# Designing a minibinder for a phosphopantetheinyl transferase

The target is a 4'-phosphopantetheinyl transferase superfamily protein from Streptomycetaceae, or possibly one domain of it.

Target sequence: MDLWLLDISRQAEDTLDLSVLNAEERRRAGAFVHGRDRIRYGVAHTALRRVLGACVGLAPEAIVLGRDTCPCCGGPHGRPVLTDPPFPVHFSLSHGGDVVMIGVASEAIGVDVEPVALRRAVGDLAAALHPAEQAELAALPAEDRPAGFTRVWTRKEAYLKGIGTGLGRDLAADYLGTTERAAPPAGWTVVDVPTLPGHAAACAVQGPAFTTRTRQPPTTLQAAGSVSSLRRGRDEDTAGPLA

Starting binder: MRIVAVLPISRYALVLVHDGRKLRIFLVEKDDDGEIVSTKEINPDDIDLYEDSLSDIIEYVERLE

A model of the two together, with the target as the first chain:
Amino acid sequence: MDLWLLDISRQAEDTLDLSVLNAEERRRAGAFVHGRDRIRYGVAHTALRRVLGACVGLAPEAIVLGRDTCPCCGGPHGRPVLTDPPFPVHFSLSHGGDVVMIGVASEAIGVDVEPVALRRAVGDLAAALHPAEQAELAALPAEDRPAGFTRVWTRKEAYLKGIGTGLGRDLAADYLGTTERAAPPAGWTVVDVPTLPGHAAACAVQGPAFTTRTRQPPTTLQAAGSVSSLRRGRDEDTAGPLA
Amino acid sequence: MRIVAVLPISRYALVLVHDGRKLRIFLVEKDDDGEIVSTKEINPDDIDLYEDSLSDIIEYVERLE
């Protein structure tokens, strides 16, 4: 499993290179009213295409993205997937605050990243979580609740993306917890991922714990800032050739 | 029709609904007493539930006032 985390806090709009995006992605990027949203989208999708292209041996422009079937209803609005060619490669994309996060694995994967500086709405949103998660948050000192909420939210979103439902599954249905010792849902590994200060990030992958390798973006991507290299699962750098 | 999730954000709630065929997103505005005063369906191009973070969604809603 490989993770990419990009700090986009210093990315300027006038240096944003969207040349690898397809026509629909360029239309979507151009439709954003706020330049910050355009930067976040443009960097995220450029990085995704370059990462997937490197993984599967295609030019970034040649990557074809589609939508999986929704596990809840069978409709074509599920998680993003590679539709052509049919590689045994799973991926997840998230962007939040000043961070873009991409995960790639041979098993089902979900990733999520969020800025911790949430607004007063945290209390209202916490009411949608699993009852045990709500109790854990309520037990925290008030000053720690935004970080605690963001940690449980990123774990849950990563998991829900990994199983393919996203928010189509009730947020209260699964327990991810706020603590380091929370057991993940059966058949899944869920880990917090160190990231840019003021953010929380998580990765969920199907199967037992395994070696995590944080990668730099392909050389043609000009992401601003630095995001620390991360090692998850096993403690040695034993990630072999991709299978 | 099934409500799948309700995300309260300020005087609004983002309501995810499964209508038997697809997921739909509604923005529900509430008054100070919690009574619904408007309901609007969000354009599916405005929010991507698999890519957009919670913070992106909150910013989107807050910009609507």

Every structure and every judgment of binding here is computed, not measured.

1. Problem: In the binder, Leu23 grazes the target's His77 and Gly168, Ser53 hydrogen-bonds to its His95 and Glu114, and Asp56 bonds to its Arg40 and His95. What do the swaps L23Y, S53R and D56E do? Solution: The variant is predicted to be very harmful, with no reliable placement on the target. Longer side chains may not fit the close polar network around the target's His95. The starting design remains the parent, the design on which each variant is built.

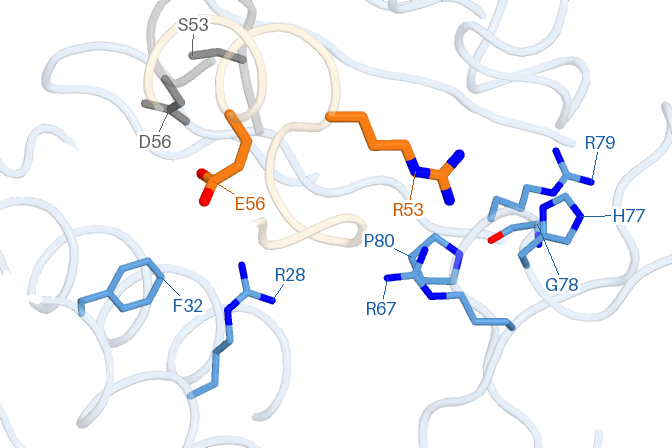
S53R and D56E laid onto the parent's pose, with old side chains gray, new ones orange and target residues, including Arg28, Phe32 and Arg67, blue. Each close-up shows one of several predicted models, with close polar atoms joined by dashes; a bond that most other predictions lack is treated as absent in the text.

2. Problem: Binder Pro8 rests on the target's Asp124, Asp46 has no steady partner, Asp52 brushes the target's His95, and Leu54 nestles against its Leu125, Phe149 and Trp153. How do P8H, D46N, D52L and L54Y fare? Solution: They are predicted to be harmful. Leu52 reaches the target's Leu167, but His8 makes only glancing contact. Tyr54 keeps just the target's Trp153 and loses a backbone hydrogen bond to its Glu114, so the ring may be too bulky for this pocket.

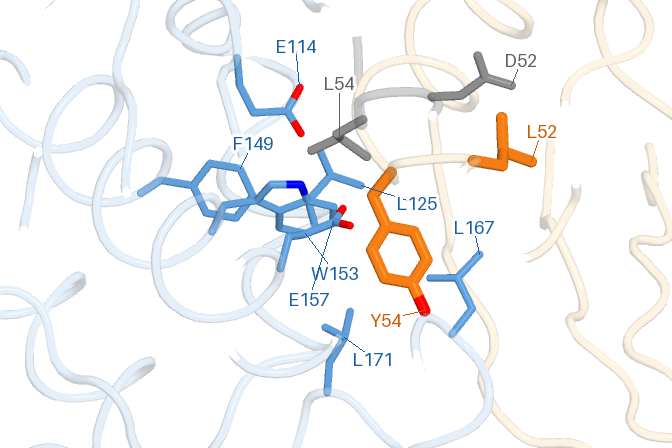
L54Y and D52L with the target's Leu125, Phe149, Trp153 and Leu167.

3. Problem: Binder Arg21 skims the target's Cys73 and His77, while the backbones of Leu54 and Ser55 bond to its Glu114. With Pro8 also changing, what follows from P8Y, R21N, L54K and S55N? Solution: The set is predicted to be severely harmful, and no dependable complex emerges. Putting a charged lysine into the greasy pocket of binder Leu54 is one plausible cause.

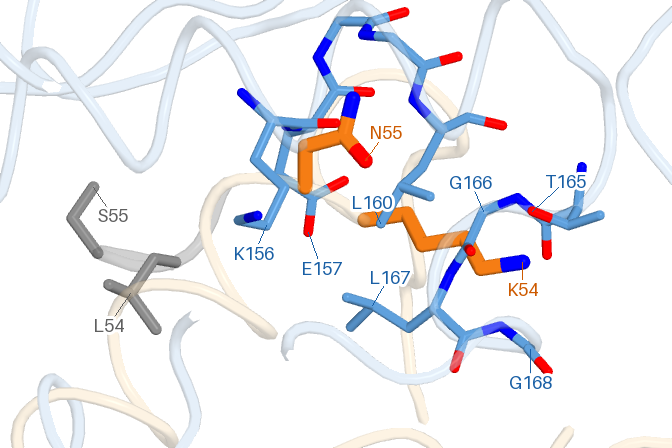
L54K and S55N laid onto the parent's pose, with the target's Lys156 to Leu160 and Thr165 to Gly168.

4. Problem: Binder Tyr50 lies across the target's Gly78 to Pro80 and Gly164 to Gly166, hydrogen-bonding to the second stretch and to its Lys161. What happens when Y50L accompanies L54K? Solution: This pair is predicted to be very harmful and leaves the binding pose uncertain. Leucine probably covers these glycine-rich loops less well than a flat ring, though the lysine could be responsible too.

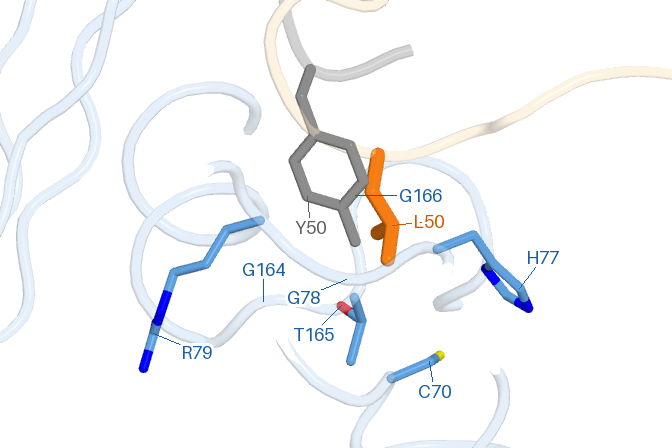
Y50L with the target's Gly78, Arg79 and Gly164 to Gly166.

5. Problem: Binder Lys22 just reaches the target's His77, Asp48 forms a salt bridge with its Arg67, and Glu51 hydrogen-bonds to its His45 and His95 beside Leu93. What is the effect of K22L, D48N and E51D? Solution: It is predicted to be strongly harmful, with no convincing pose. Asparagine lacks the charge for a salt bridge, and aspartate may be too short to reach both histidines.

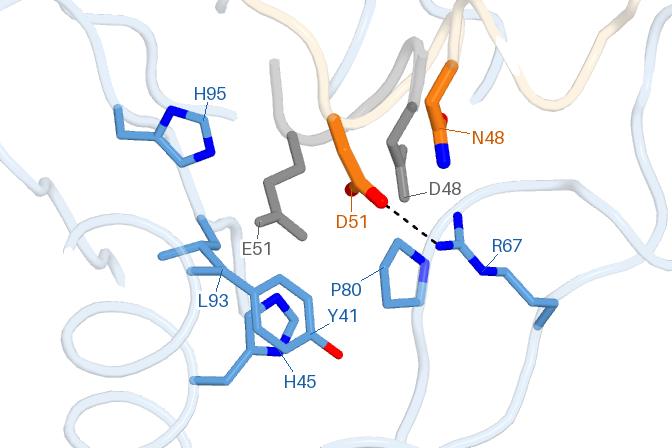
E51D and D48N with the target's His45, Arg67 and His95.

6. Problem: Binder Asp52 makes little contact. Glu59 pairs with the target's Arg40 but sits near its Asp37, and Arg63 pairs with that aspartate while resting on its His34. How do D52N, E59K and R63K compare with the parent? Solution: The swaps are predicted to be harmful. Lys59 bridges to the target's Asp37 but faces the like charge of its Arg40, and Lys63 loses its bridge. Hydrogen bonds from binder Ser53 and Asp56 also disappear. Reversing a charge beside this mixed pair seems merely to move the repulsion.

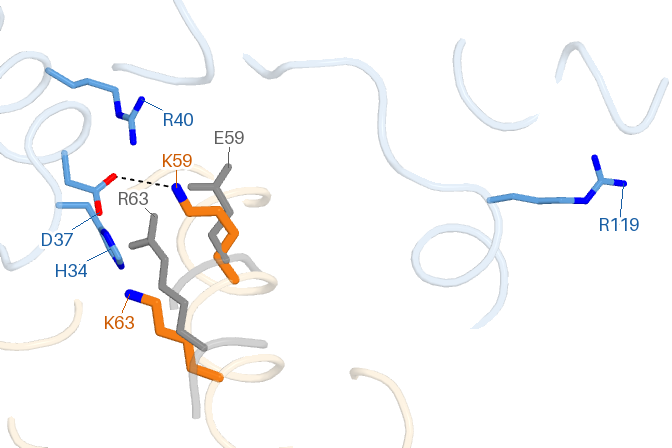
E59K and R63K with the target's His34, Asp37 and Arg40.

7. Problem: Binder His18 leans on the target's Cys73, Asp48 pairs with its Arg67, and Leu54 fills the pocket by its Trp153. What comes of H18W, D48Y and L54E? Solution: The combination is predicted to be very harmful, and the binder finds no clear position. Giving up a salt bridge or burying an acid could each explain this.

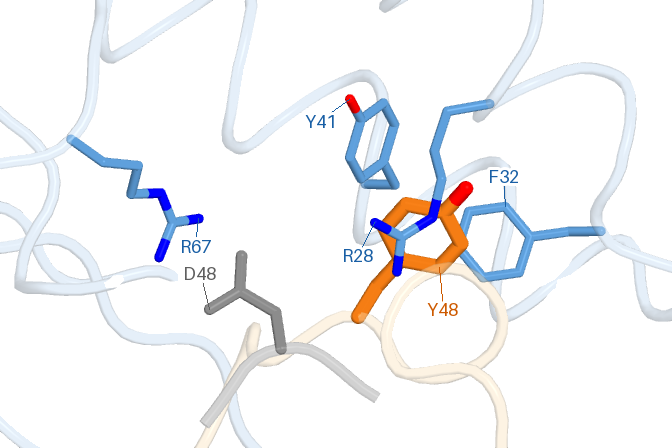
D48Y laid onto the parent's pose, with the target's Arg28, Tyr41 and Arg67.

8. Problem: Binder Ile9 lightly touches the target's Ala121, and Ser55 sits on its Pro115 with a backbone bond to its Glu114. What do I9M and S55E bring? Solution: They are predicted to be harmful. Glu55 keeps the old contacts, and Met9 only grazes the target's Asp124. A few hydrogen bonds form elsewhere, while binder Tyr50 and Ser53 each lose one. An acid near the target's Glu114 may be unwelcome, but the contacts give no clear explanation.

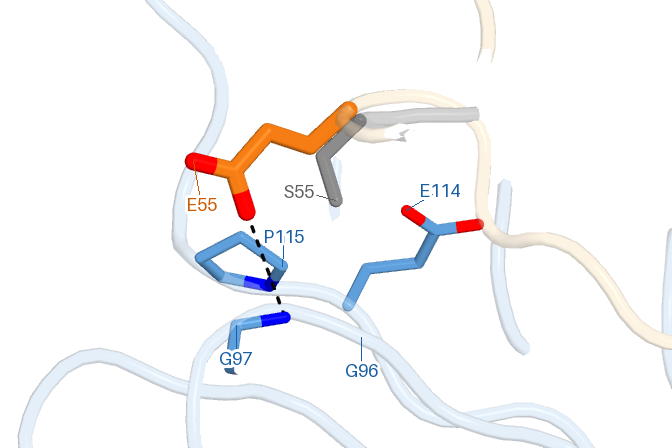
S55E with the target's Glu114 and Pro115.

9. Problem: Binder Val4 and, more loosely, Leu23 touch the target's Gly168. Tyr50 covers the glycine-rich loops, and Asp56 pairs with the target's Arg40. How does a variant with V4L, L23I, Y50K and D56H perform? Solution: It is predicted to be severely harmful and yields no trustworthy complex. Losing both the flat ring and a salt bridge is a likely reason.

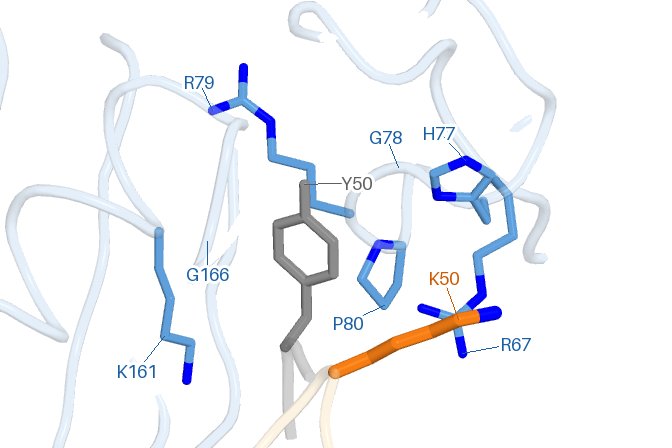
Y50K with the target's Arg67, Gly78 to Pro80 and Lys161.

10. Problem: Binder Leu16 presses on the target's Leu167, Leu23 skims its Gly168, Leu54 occupies the greasy pocket, and Arg63 bridges to its Asp37. What results from L16I, L23F, L54V and R63I? Solution: Together they are predicted to be very harmful, and the pose becomes unreliable. Valine may underfill the pocket, and Ile63 cannot form a salt bridge, but no single swap can be blamed.

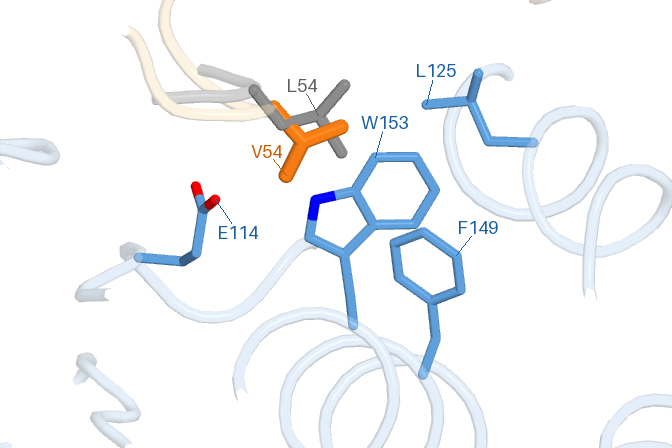
L54V with the target's Leu125, Phe149 and Trp153.

11. Problem: Binder Val4 lies against the target's Gly168, and Glu51 links its His45 and His95. What happens with V4Y and E51N? Solution: The pair is predicted to be strongly harmful, with no settled binding position. Asparagine is both shorter than glutamate and uncharged, which may break the histidine links. Tyrosine could also crowd the target's backbone.

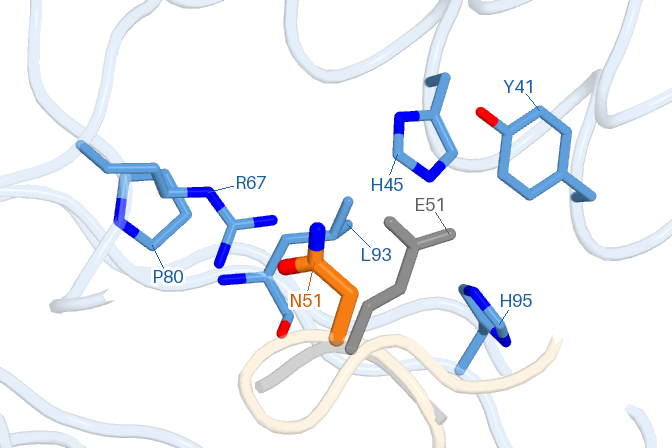
E51N with the target's His45, Leu93 and His95.

12. Problem: Binder Pro8 contacts the target's Asp124, Leu23 brushes its His77, Glu51 holds its two histidines, and Glu62 pairs with its Arg119. What do P8D, L23H, E51M and E62K do? Solution: These swaps are predicted to be very harmful, leaving no credible pose. Methionine offers length without glutamate's hydrogen-bonding oxygens, and Asp8 would put one acid beside another.

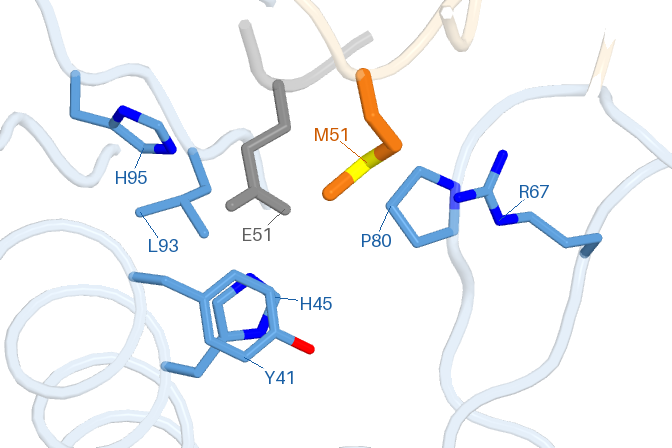
E51M with the target's Tyr41, His45 and His95.

13. Problem: Binder Tyr50 both covers the target's Gly164 and Thr165 and bonds to their backbone, while Glu62 bridges to its Arg119. How do Y50F and E62R fare? Solution: The variant is predicted to be helpful and becomes the parent. Phe50 gives up those hydrogen bonds but covers the same loops and also the target's Lys161. Arg62 loses the bridge and sits near the target's like-charged Arg120, and binder Glu59 loses its bridge too. The contacts do not explain the gain, but they suggest that the ring matters more than its hydroxyl.

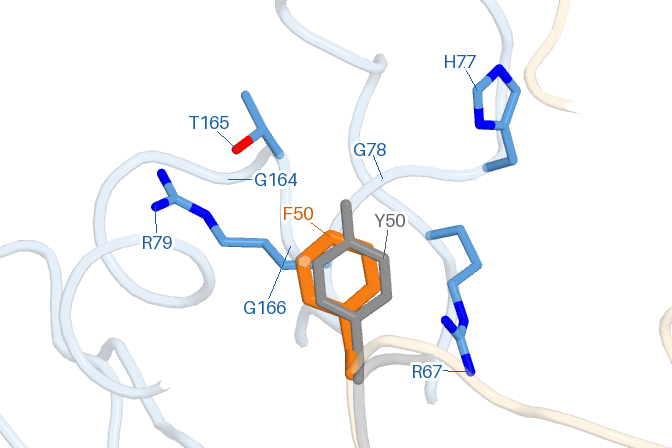
Y50F with the target's Gly78, Arg79 and Gly164 to Gly166.

14. Problem: In this parent, Ala5 grazes the target's Leu167, Leu23 rests on its Gly168, Asp45 pairs with its Arg27, and Leu54 sits in the pocket. What follows from A5Q, L23F, D45E and L54I? Solution: All four carry forward, as the set is predicted to be helpful. Gln5 hydrogen-bonds to the backbone of the target's Leu167 and Arg169 and touches its Leu171. Phe23 spreads over the target's Cys70, Cys72, His77 and Gly168. Glu45 keeps the bridge and adds a backbone bond to the target's Arg28, while Ile54 holds its Leu125 and Trp153 but not Phe149. The wider contact from the binder's strands may account for the gain. L23F also appeared in variant 10, so its value cannot be read from either group alone.

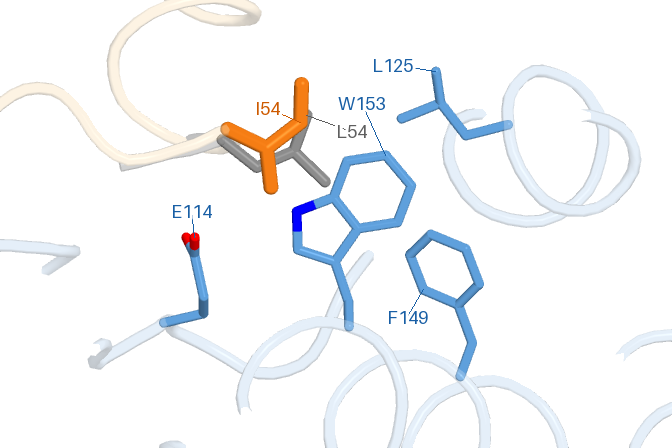
L54I with the target's Glu114, Leu125, Phe149 and Trp153.

15. Problem: Binder Lys22 is at the fringe of the target's His77, and Glu45 engages its Arg27 and Arg28. What is the effect of K22E and E45D? Solution: They are predicted to be harmless, scarcely changing anything, and the parent stays. Glu22 remains peripheral, and Asp45 keeps the salt bridge without the backbone bond. Both positions appear tolerant.

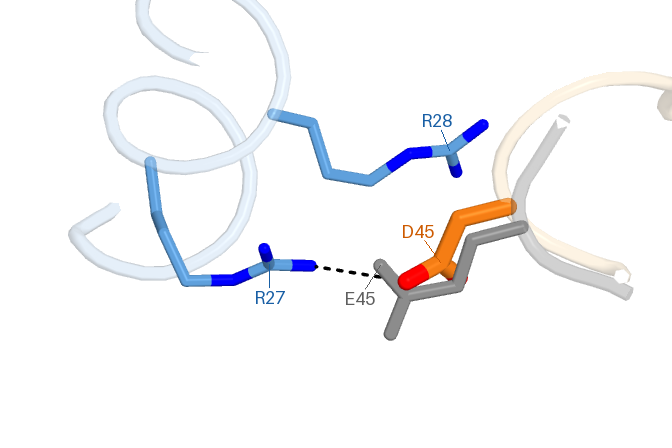
E45D with the target's Arg27 and Arg28.

16. Problem: Binder Gln5 bonds to the backbone of the target's Leu167 and Arg169, and Glu51 to its His45 and His95. What comes of Q5I and E51Y? Solution: The pair is predicted to be severely harmful, and no reliable complex forms. Isoleucine cannot make glutamine's side-chain hydrogen bonds, and tyrosine is probably too large for the histidine site.

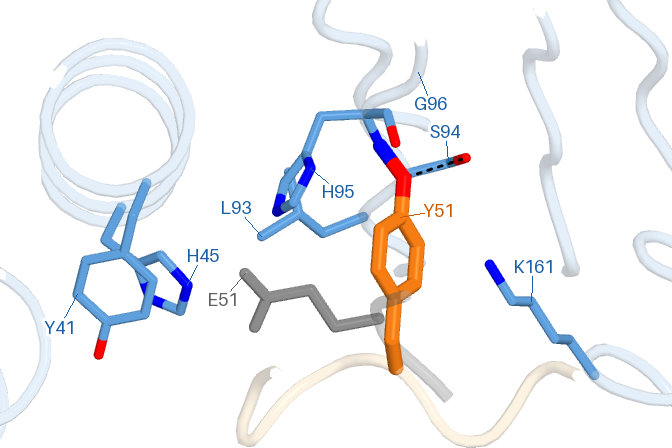
E51Y with the target's His45, His95 and Lys161.

17. Problem: Binder Leu14 and Arg62 have no steady target partners in this parent, while Glu45 pairs with the target's Arg27. How do L14F, E45K and R62E perform? Solution: This variant is predicted to be helpful and takes over as parent. Lys45 loses the salt bridge but keeps the backbone bond to the target's Arg28, and neither Phe14 nor Glu62 makes steady contact. Binder Gln5 gains packing on the target's Leu167, while Ser10 loses a bond to its Asp124. The contacts leave the gain unexplained, although the bridge to Arg27 appears dispensable.

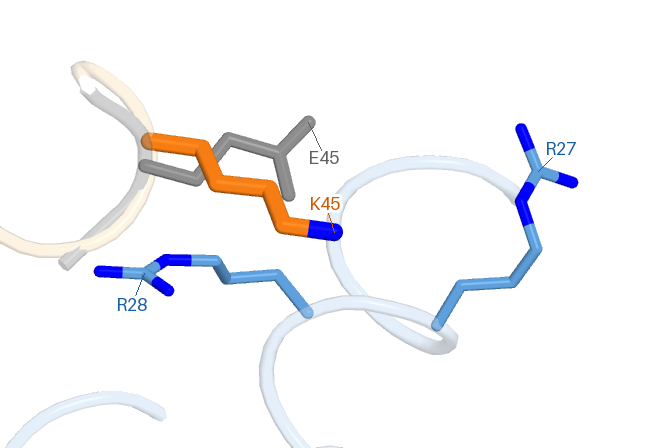
E45K with the target's Arg27 and Arg28.

18. Problem: Binder Phe50 covers the glycine-rich loops, and Glu51 next to it joins the target's His45 and His95. What do F50T and E51K do? Solution: They are predicted to be very harmful, with no dependable pose. Removing the ring and reversing the neighboring charge probably disables two anchors at once.

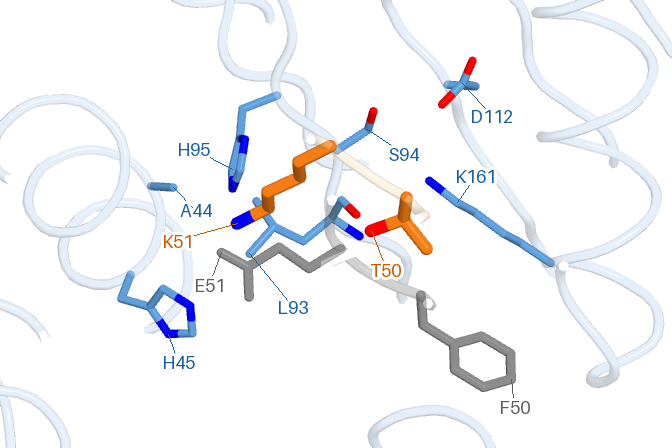
F50T and E51K laid onto the parent's pose, with the target's His45, His95, Asp112 and Lys161.

The best design is variant 17, which carries A5Q, L14F, L23F, D45K, Y50F and L54I relative to the start. It is predicted to bind far better than the starting design, with a confidently modelled interface.

Final binder: MRIVQVLPISRYAFVLVHDGRKFRIFLVEKDDDGEIVSTKEINPKDIDLFEDSISDIIEYVERLE

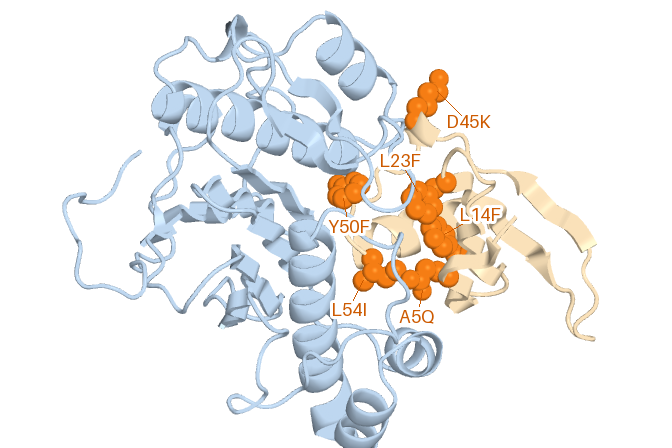
The final complex, with the target pale blue, the binder pale orange and side chains that differ from the start as orange spheres.

The predictions favor a binder anchored by positions 50, 51 and 54, although swaps were always tested in groups. Position 50 suits a flat aromatic ring over the target's glycine-rich loops, with no need for a hydroxyl. Position 51 suits glutamate between the target's His45 and His95, and every variant replacing it loses a reliable pose. Position 54 suits leucine or isoleucine against the target's Leu125 and Trp153.

Around these, the favored design keeps Ser53 and Ser55 near the target's Glu114. It pairs binder Asp48 with target Arg67, binder Asp56 and Glu59 with target Arg40, and binder Arg63 with target Asp37. On the strands, Gln5 supplies hydrogen bonds and Phe23 broad packing, while binder positions 22, 45 and 62 appear to accept either charge. The predictions argue against losing the ring at 50, changing the length or charge at 51, and placing charged, smaller or much bulkier side chains at 54.